Scientist: The target is ribosomal protein L7Ae from Erysipelothrix: MFDKQKMLNTLGLCQRGRKLVYGDELLPAITKNKVYAVVLADNASERTRKQIQDKCNTAGIPVIGGITREELSWSIGMTNRVAVGVSDRGFSKVFKSYLVERGDVVSE
The starting binder is a nanobody, numbered sequentially: QVQLQESGGGLVQAGGSLRLSCTASGRTSGIFVMGWFRQAPGKDREFVAAIFWRDGSTDNAGSVKGRFTISRDNAKNTVYLQMNSLKPEDTAVYYCAARGLIIPLGSNEYDYWGQGTQVTVSS
Where do they meet?

Colleague: The binder's CDR3 pairs with the target's backbone at Val63 and Gly65, while CDR2 meets the target helix carrying Lys96, Leu99 and Val100. All structures and outcomes here are computed, not measured.

Scientist: Each step mutates binder residues, and I give their target partners. Take phenylalanine 52 to asparagine, isoleucine 103 to glutamate, serine 107 to asparagine and asparagine 108 to phenylalanine. Phe52 touches Lys96 and Val100; Ile103, Val63, Gly65, Phe95 and Leu99; Asn108, Arg102; Ser107, nothing steadily. Does binding improve or suffer?

Colleague: It is predicted to suffer. The binder sits differently and those contacts vanish, perhaps because polar replacements suit the hydrophobic patch poorly.

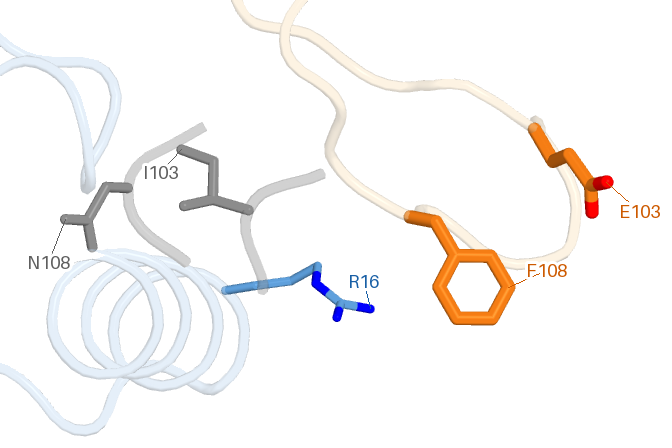
Isoleucine 103 to glutamate and asparagine 108 to phenylalanine with target Arg16; old side chains are gray, new ones orange and target residues blue. Only one of the repeated predictions is pictured each time, with dashes for its possible hydrogen bonds; the text goes by what most predictions agree on, which may be fewer bonds.

Scientist: Try serine 29 to alanine, aspartate 55 to tryptophan, serine 57 to asparagine and leucine 105 to threonine. Ser29 grazes Asn57, Asp55 and Ser57 bond to Lys96, and Leu105 meets Phe2, Met7, Ile64 and Gly65. Does this outperform the start?

Colleague: No, it underperforms badly in prediction, with no reliable placement. Losing the salt bridge may contribute.

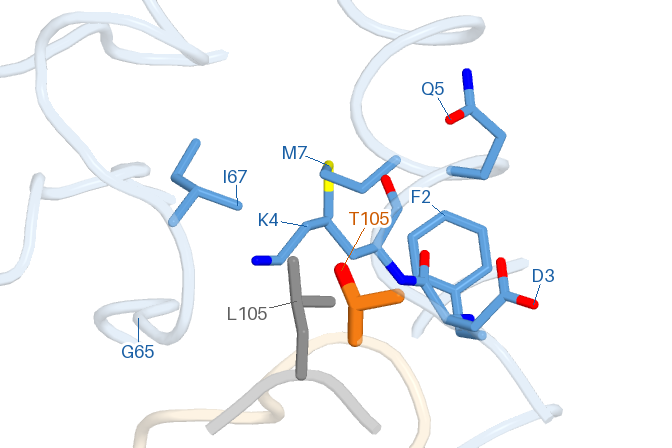
Leucine 105 to threonine with target Phe2, Met7 and Gly65.

Scientist: Phe32 rests on Pro62 and Leu99. Does phenylalanine 32 to histidine leave binding unaffected?

Colleague: No, predicted binding drops sharply. The binder shifts and its His32 only brushes target Asn57. Histidine is probably too polar for that patch.

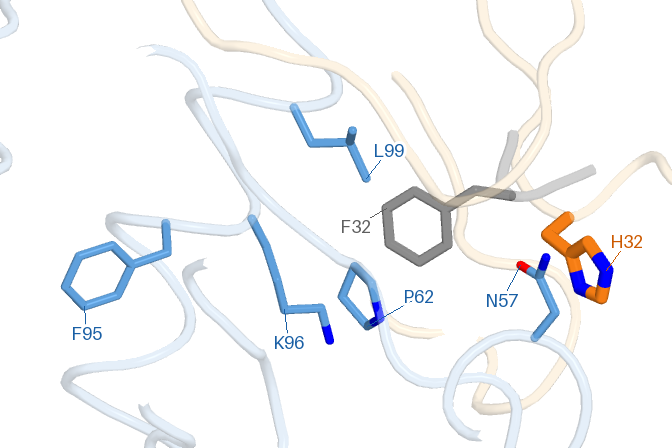
Phenylalanine 32 to histidine with target Asn57, Pro62 and Leu99.

Scientist: Consider aspartate 59 to methionine, isoleucine 102 to valine, glycine 106 to alanine and tyrosine 110 to tryptophan. Asp59 touches Val100; Ile102, Gln53 and Val63; Tyr110, Gly103; Gly106 skims Met1 and Phe2. What happens to complex formation?

Colleague: It is predicted to be disfavoured. Met59 reaches the target's helix and Trp110 its Val100, but binder Leu101 loses its backbone bond to target Val63, possibly outweighing those gains.

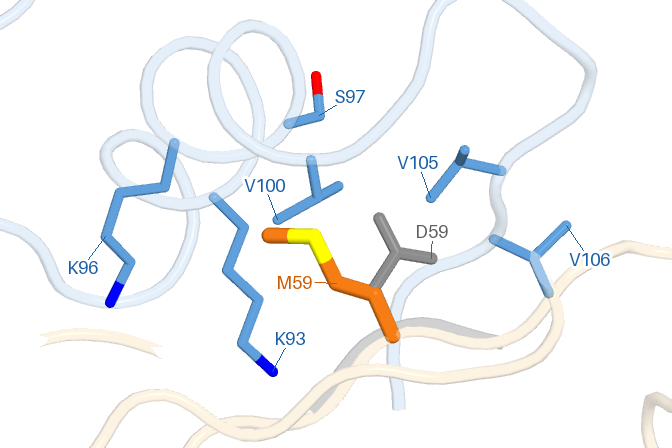
Aspartate 59 to methionine with target Lys93, Lys96 and Ser97.

Scientist: Take serine 29 to tyrosine, phenylalanine 52 to proline, isoleucine 103 to asparagine and asparagine 108 to tyrosine, whose old partners include Asn57, Val100, Leu99 and Arg102, respectively. An improvement?

Colleague: No, a large predicted step backward, without a trustworthy pose. Proline might distort CDR2.

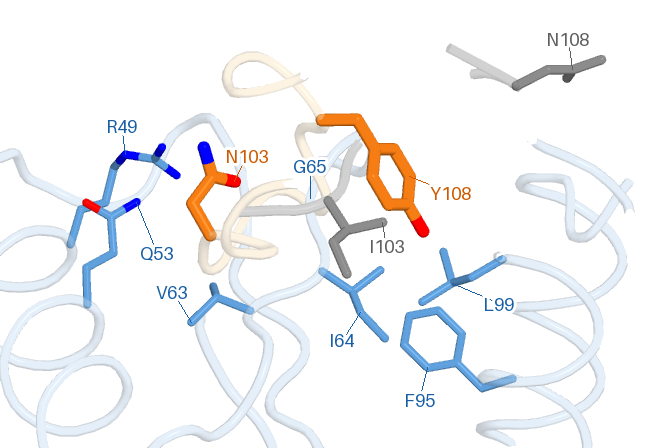
Asparagine 108 to tyrosine and isoleucine 103 to asparagine with target Val63, Gly65 and Leu99.

Scientist: Back to Phe32, against Pro62 and Leu99. Does phenylalanine 32 to methionine bind less or more avidly?

Colleague: Much less avidly, by prediction, and its placement is uncertain. Together with histidine, this suggests that the starting pose needs a ring that is also nonpolar.

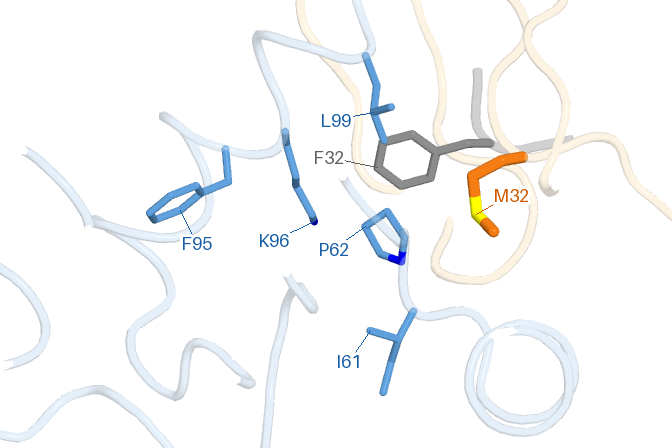
Phenylalanine 32 to methionine with target Pro62 and Leu99.

Scientist: Try aspartate 55 to tryptophan, leucine 101 to tryptophan, proline 104 to tyrosine and glycine 106 to alanine. Asp55 pairs with Lys96; Leu101 meets Asn57, Gly60, Pro62 and Val63; Pro104 grazes Gly65, and Gly106 Met1 and Phe2. Does this help or spoil binding?

Colleague: It is predicted to spoil it badly. Trp55, Trp101 and Tyr104 all contact the target, but the salt bridge goes and binder Ile102 leaves target Val63. Added bulk apparently cannot compensate.

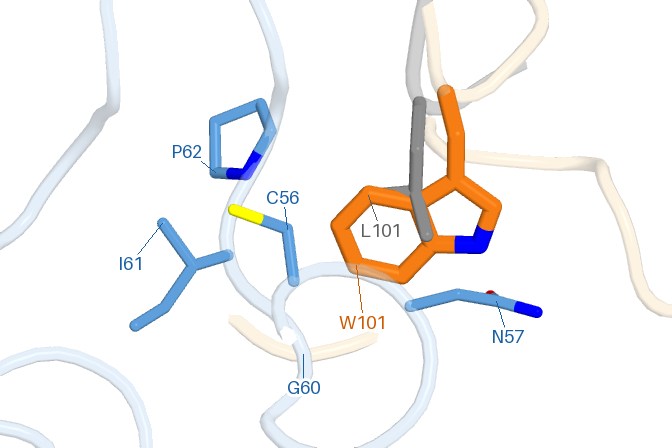
Leucine 101 to tryptophan with target Asn57, Gly60, Ile61 and Pro62.

Scientist: Now phenylalanine 52 to tyrosine, arginine 54 to glutamine, isoleucine 102 to serine and asparagine 108 to tyrosine. Arg54 hydrogen-bonds to Ala59's backbone; the others touch Val100, Val63 and Arg102, respectively. Does this beat the best design so far?

Colleague: No, it is predicted to fall far short. With no dependable pose, the cause stays unclear.

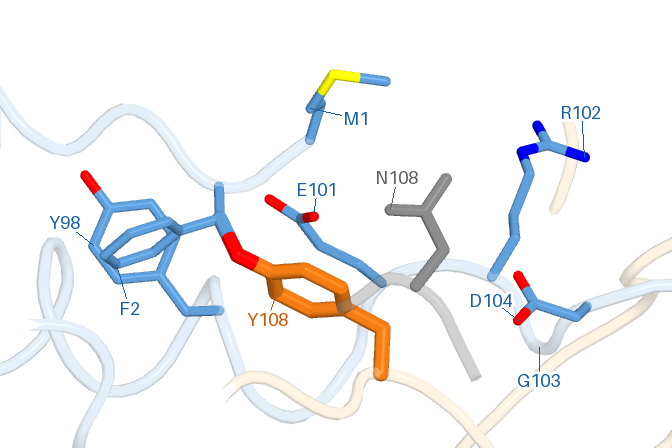
Asparagine 108 to tyrosine with target Tyr98 and Arg102.

Scientist: Consider arginine 99 to alanine, leucine 101 to isoleucine, isoleucine 103 to leucine and tyrosine 110 to arginine. Their old partners include Leu99, Pro62, Phe95 and Gly103, respectively. Is binding unchanged?

Colleague: No, expected binding falls steeply, and no convincing arrangement emerges. No single mutation can be blamed.

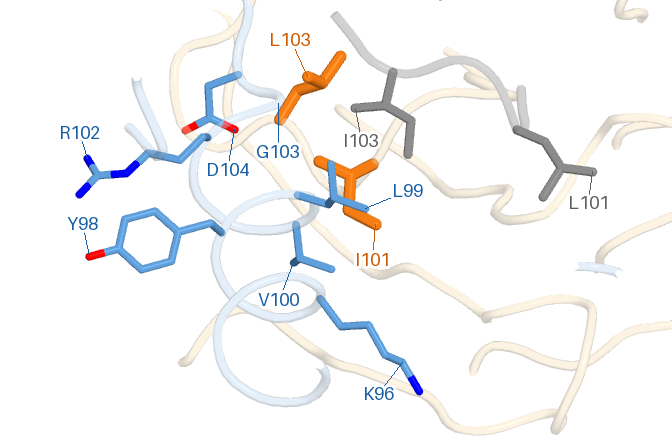
Leucine 101 to isoleucine and isoleucine 103 to leucine with target Leu99 and Val100.

Scientist: Take isoleucine 103 to serine, proline 104 to serine, leucine 105 to asparagine and tyrosine 110 to tryptophan. Ile103 and Leu105 provide backbone pairing and hydrophobic contacts, including Phe95 and Met7; Pro104 brushes Gly65, and Tyr110 touches Gly103. Predict the effect on complex formation.

Colleague: It is predicted to be favoured, so all four carry forward in the best design so far. Ser103 keeps the backbone bond to target Val63, Asn105 hydrogen-bonds to target Asp42, and Trp110 lies against target Val100. As the binder shifts, its Phe52 takes over target Pro62 and Leu99 from its Phe32. That reseating may explain the gain, but credit belongs to the group.

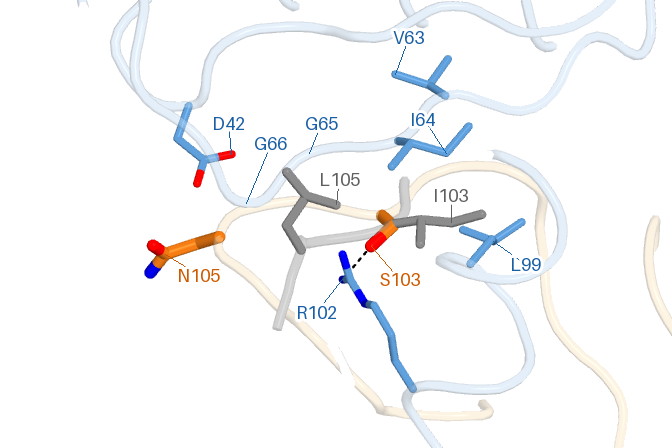
Isoleucine 103 to serine and leucine 105 to asparagine with target Asp42, Val63 and Gly65.

Scientist: Arg99 now touches target Leu99 and hydrogen-bonds to its backbone. Is arginine 99 to methionine an improvement?

Colleague: No, a predicted step backward. Methionine contacts target Leu99 and Val100, but the pose moves. Its side chain cannot donate that hydrogen bond, which probably matters.

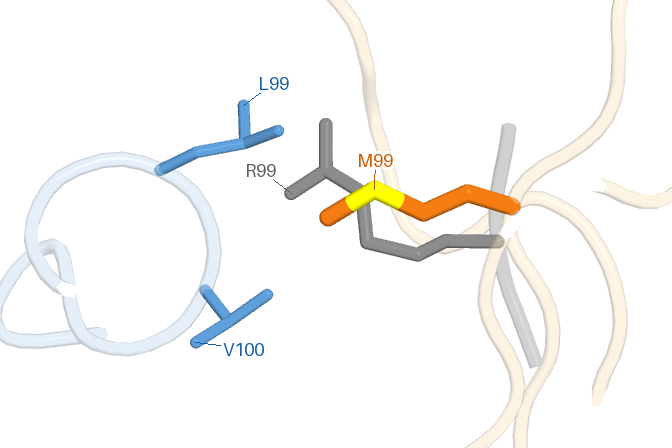
Arginine 99 to methionine with target Leu99 and Val100.

Scientist: Try alanine 50 to glutamine, aspartate 59 to glutamate, serine 103 to glycine and serine 104 to asparagine. Ala50 touches Val100; Asp59, Ser97, Val100 and Glu101; Ser103 bonds to Val63; Ser104 skims Asp42 and Arg49. Less or more avid?

Colleague: Far less, as modelled, with no credible pose. Glutamine may crowd target Val100, and glutamate keeps a negative charge near target Glu101.

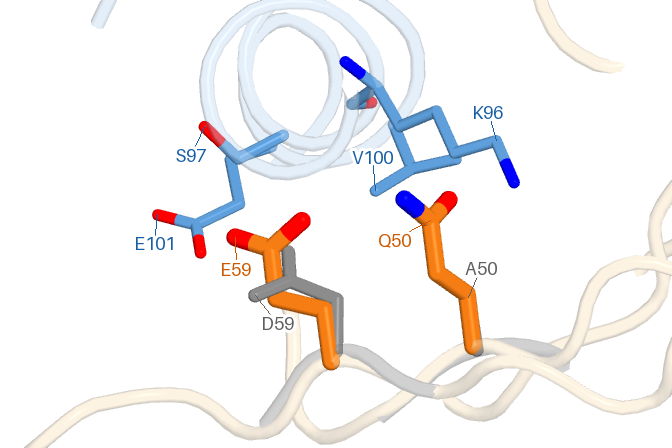
Aspartate 59 to glutamate and alanine 50 to glutamine with target Ser97, Val100 and Glu101.

Scientist: Now alanine 50 to asparagine, phenylalanine 52 to proline, arginine 99 to isoleucine and serine 104 to proline. The first three currently share the Leu99 and Val100 patch, while Ser104 grazes Asp42 and Arg49. Does binding improve or suffer?

Colleague: It is predicted to suffer greatly, and placement is unreliable. Removing both the ring and the arginine plausibly undermines that patch.

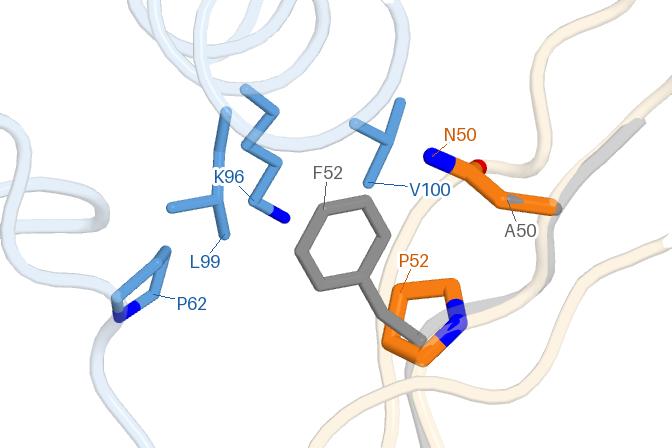
Phenylalanine 52 to proline and alanine 50 to asparagine with target Pro62, Leu99 and Val100.

Scientist: Leu101 lies against Gly60, Ile61 and Pro62 and bonds to Val63's backbone. Does leucine 101 to phenylalanine outperform the best design so far?

Colleague: No, it is computed to underperform severely, with no settled pose. A rigid ring may fit poorly so near the paired backbones.

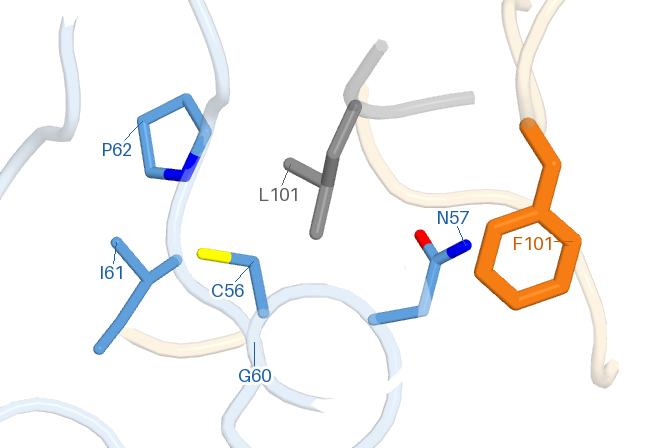
Leucine 101 to phenylalanine with target Gly60, Ile61 and Pro62.

Scientist: Consider phenylalanine 52 to leucine, leucine 101 to isoleucine, serine 103 to alanine and glycine 106 to aspartate. Phe52 covers Pro62, Lys96, Leu99 and Val100; Leu101 and Ser103 bond to Val63; Gly106 brushes Asp42, Gly66 and Arg102. Is binding unaffected?

Colleague: No, predicted binding plunges, leaving the placement doubtful. Leucine may cover less than the ring, and target Asp42 could repel the aspartate.

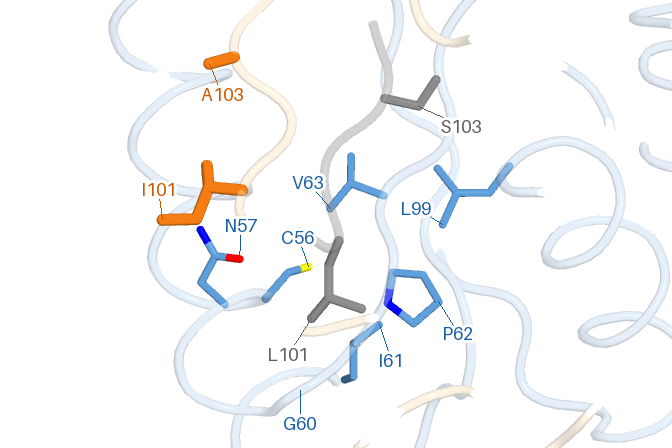
Leucine 101 to isoleucine and serine 103 to alanine with target Pro62 and Val63.

Scientist: What does glycine 106 to tyrosine alone do to complex formation, given those light contacts with Asp42, Gly66 and Arg102?

Colleague: It is predicted to be strongly disfavoured, without a reliable pose. The contacts explain little; the loop may need glycine's smallness or flexibility.

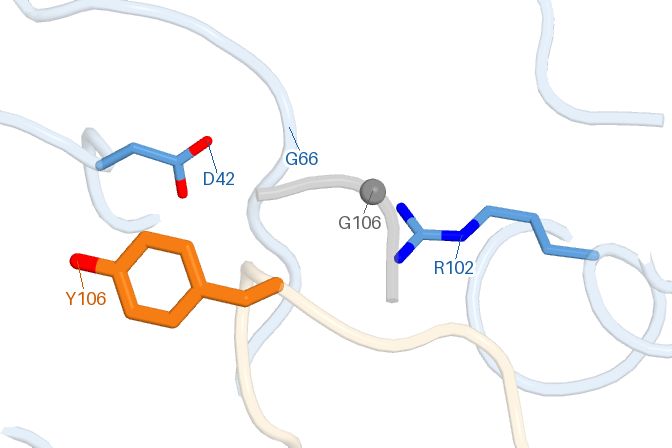
Glycine 106 to tyrosine with target Asp42, Gly66 and Arg102.

Scientist: Asp59 sits against Ser97, Val100 and the like-charged Glu101. Is aspartate 59 to isoleucine an improvement?

Colleague: Yes, a predicted improvement, carried forward as the best design so far. Isoleucine nestles against target Lys93, Lys96, Ser97 and Val100. It probably relieves repulsion while covering the helix's nonpolar surface.

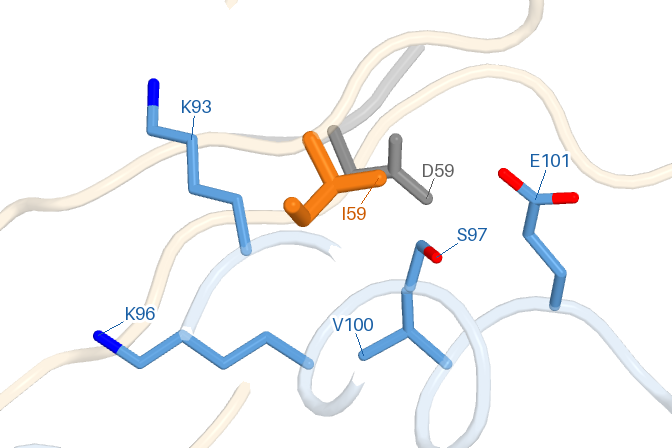
Aspartate 59 to isoleucine with target Lys93, Lys96, Ser97, Val100 and Glu101.

Scientist: Take serine 57 to aspartate, threonine 58 to asparagine, isoleucine 59 to leucine and leucine 101 to isoleucine. Ser57 bonds to Lys96, Thr58 grazes Lys93, Ile59 spans Lys93 to Val100, and Leu101 meets Gly60 through Val63. Less or more avid?

Colleague: Less, by prediction. Asp57 forms salt bridges with target Arg89 and Lys96, and Ile101 keeps leucine's contacts. But the binder shifts, its Leu59 misses target Lys93 and Val100, and its Asn108 loses a hydrogen bond to target Tyr98. Those losses may outweigh the new bridges.

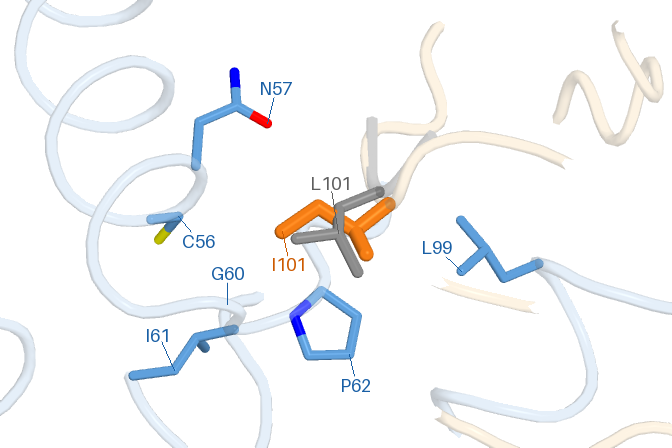
Leucine 101 to isoleucine with target Gly60, Ile61 and Pro62.

Scientist: Which design is best overall?

Colleague: The one with Ile59, Ser103, Ser104, Asn105 and Trp110, predicted to bind better than the start through a confidently modelled interface: QVQLQESGGGLVQAGGSLRLSCTASGRTSGIFVMGWFRQAPGKDREFVAAIFWRDGSTINAGSVKGRFTISRDNAKNTVYLQMNSLKPEDTAVYYCAARGLISSNGSNEWDYWGQGTQVTVSS

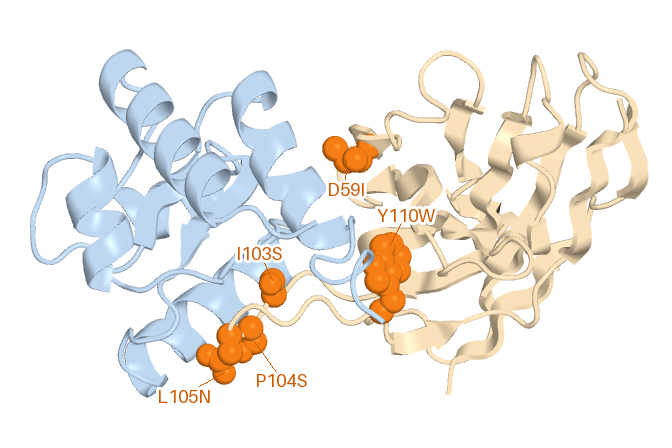
The final complex, target pale blue and binder pale orange, with side chains that differ from the start as orange spheres.

Scientist: What does this target want?

Colleague: The predictions favour backbone pairing of binder Leu101 and Ser103 with target Val63 and Gly65, and nonpolar cover from binder Ala50, Phe52, Ile59 and Trp110 around target Val100. At the edges, they favour binder Asp55 and Ser57 bonding to target Lys96, and binder Arg54, Arg99 and Asn108 hydrogen-bonding to the target's backbone. They argue against a negative charge at binder position 59, rings at 101 or 106, and giving up the arginine at 99.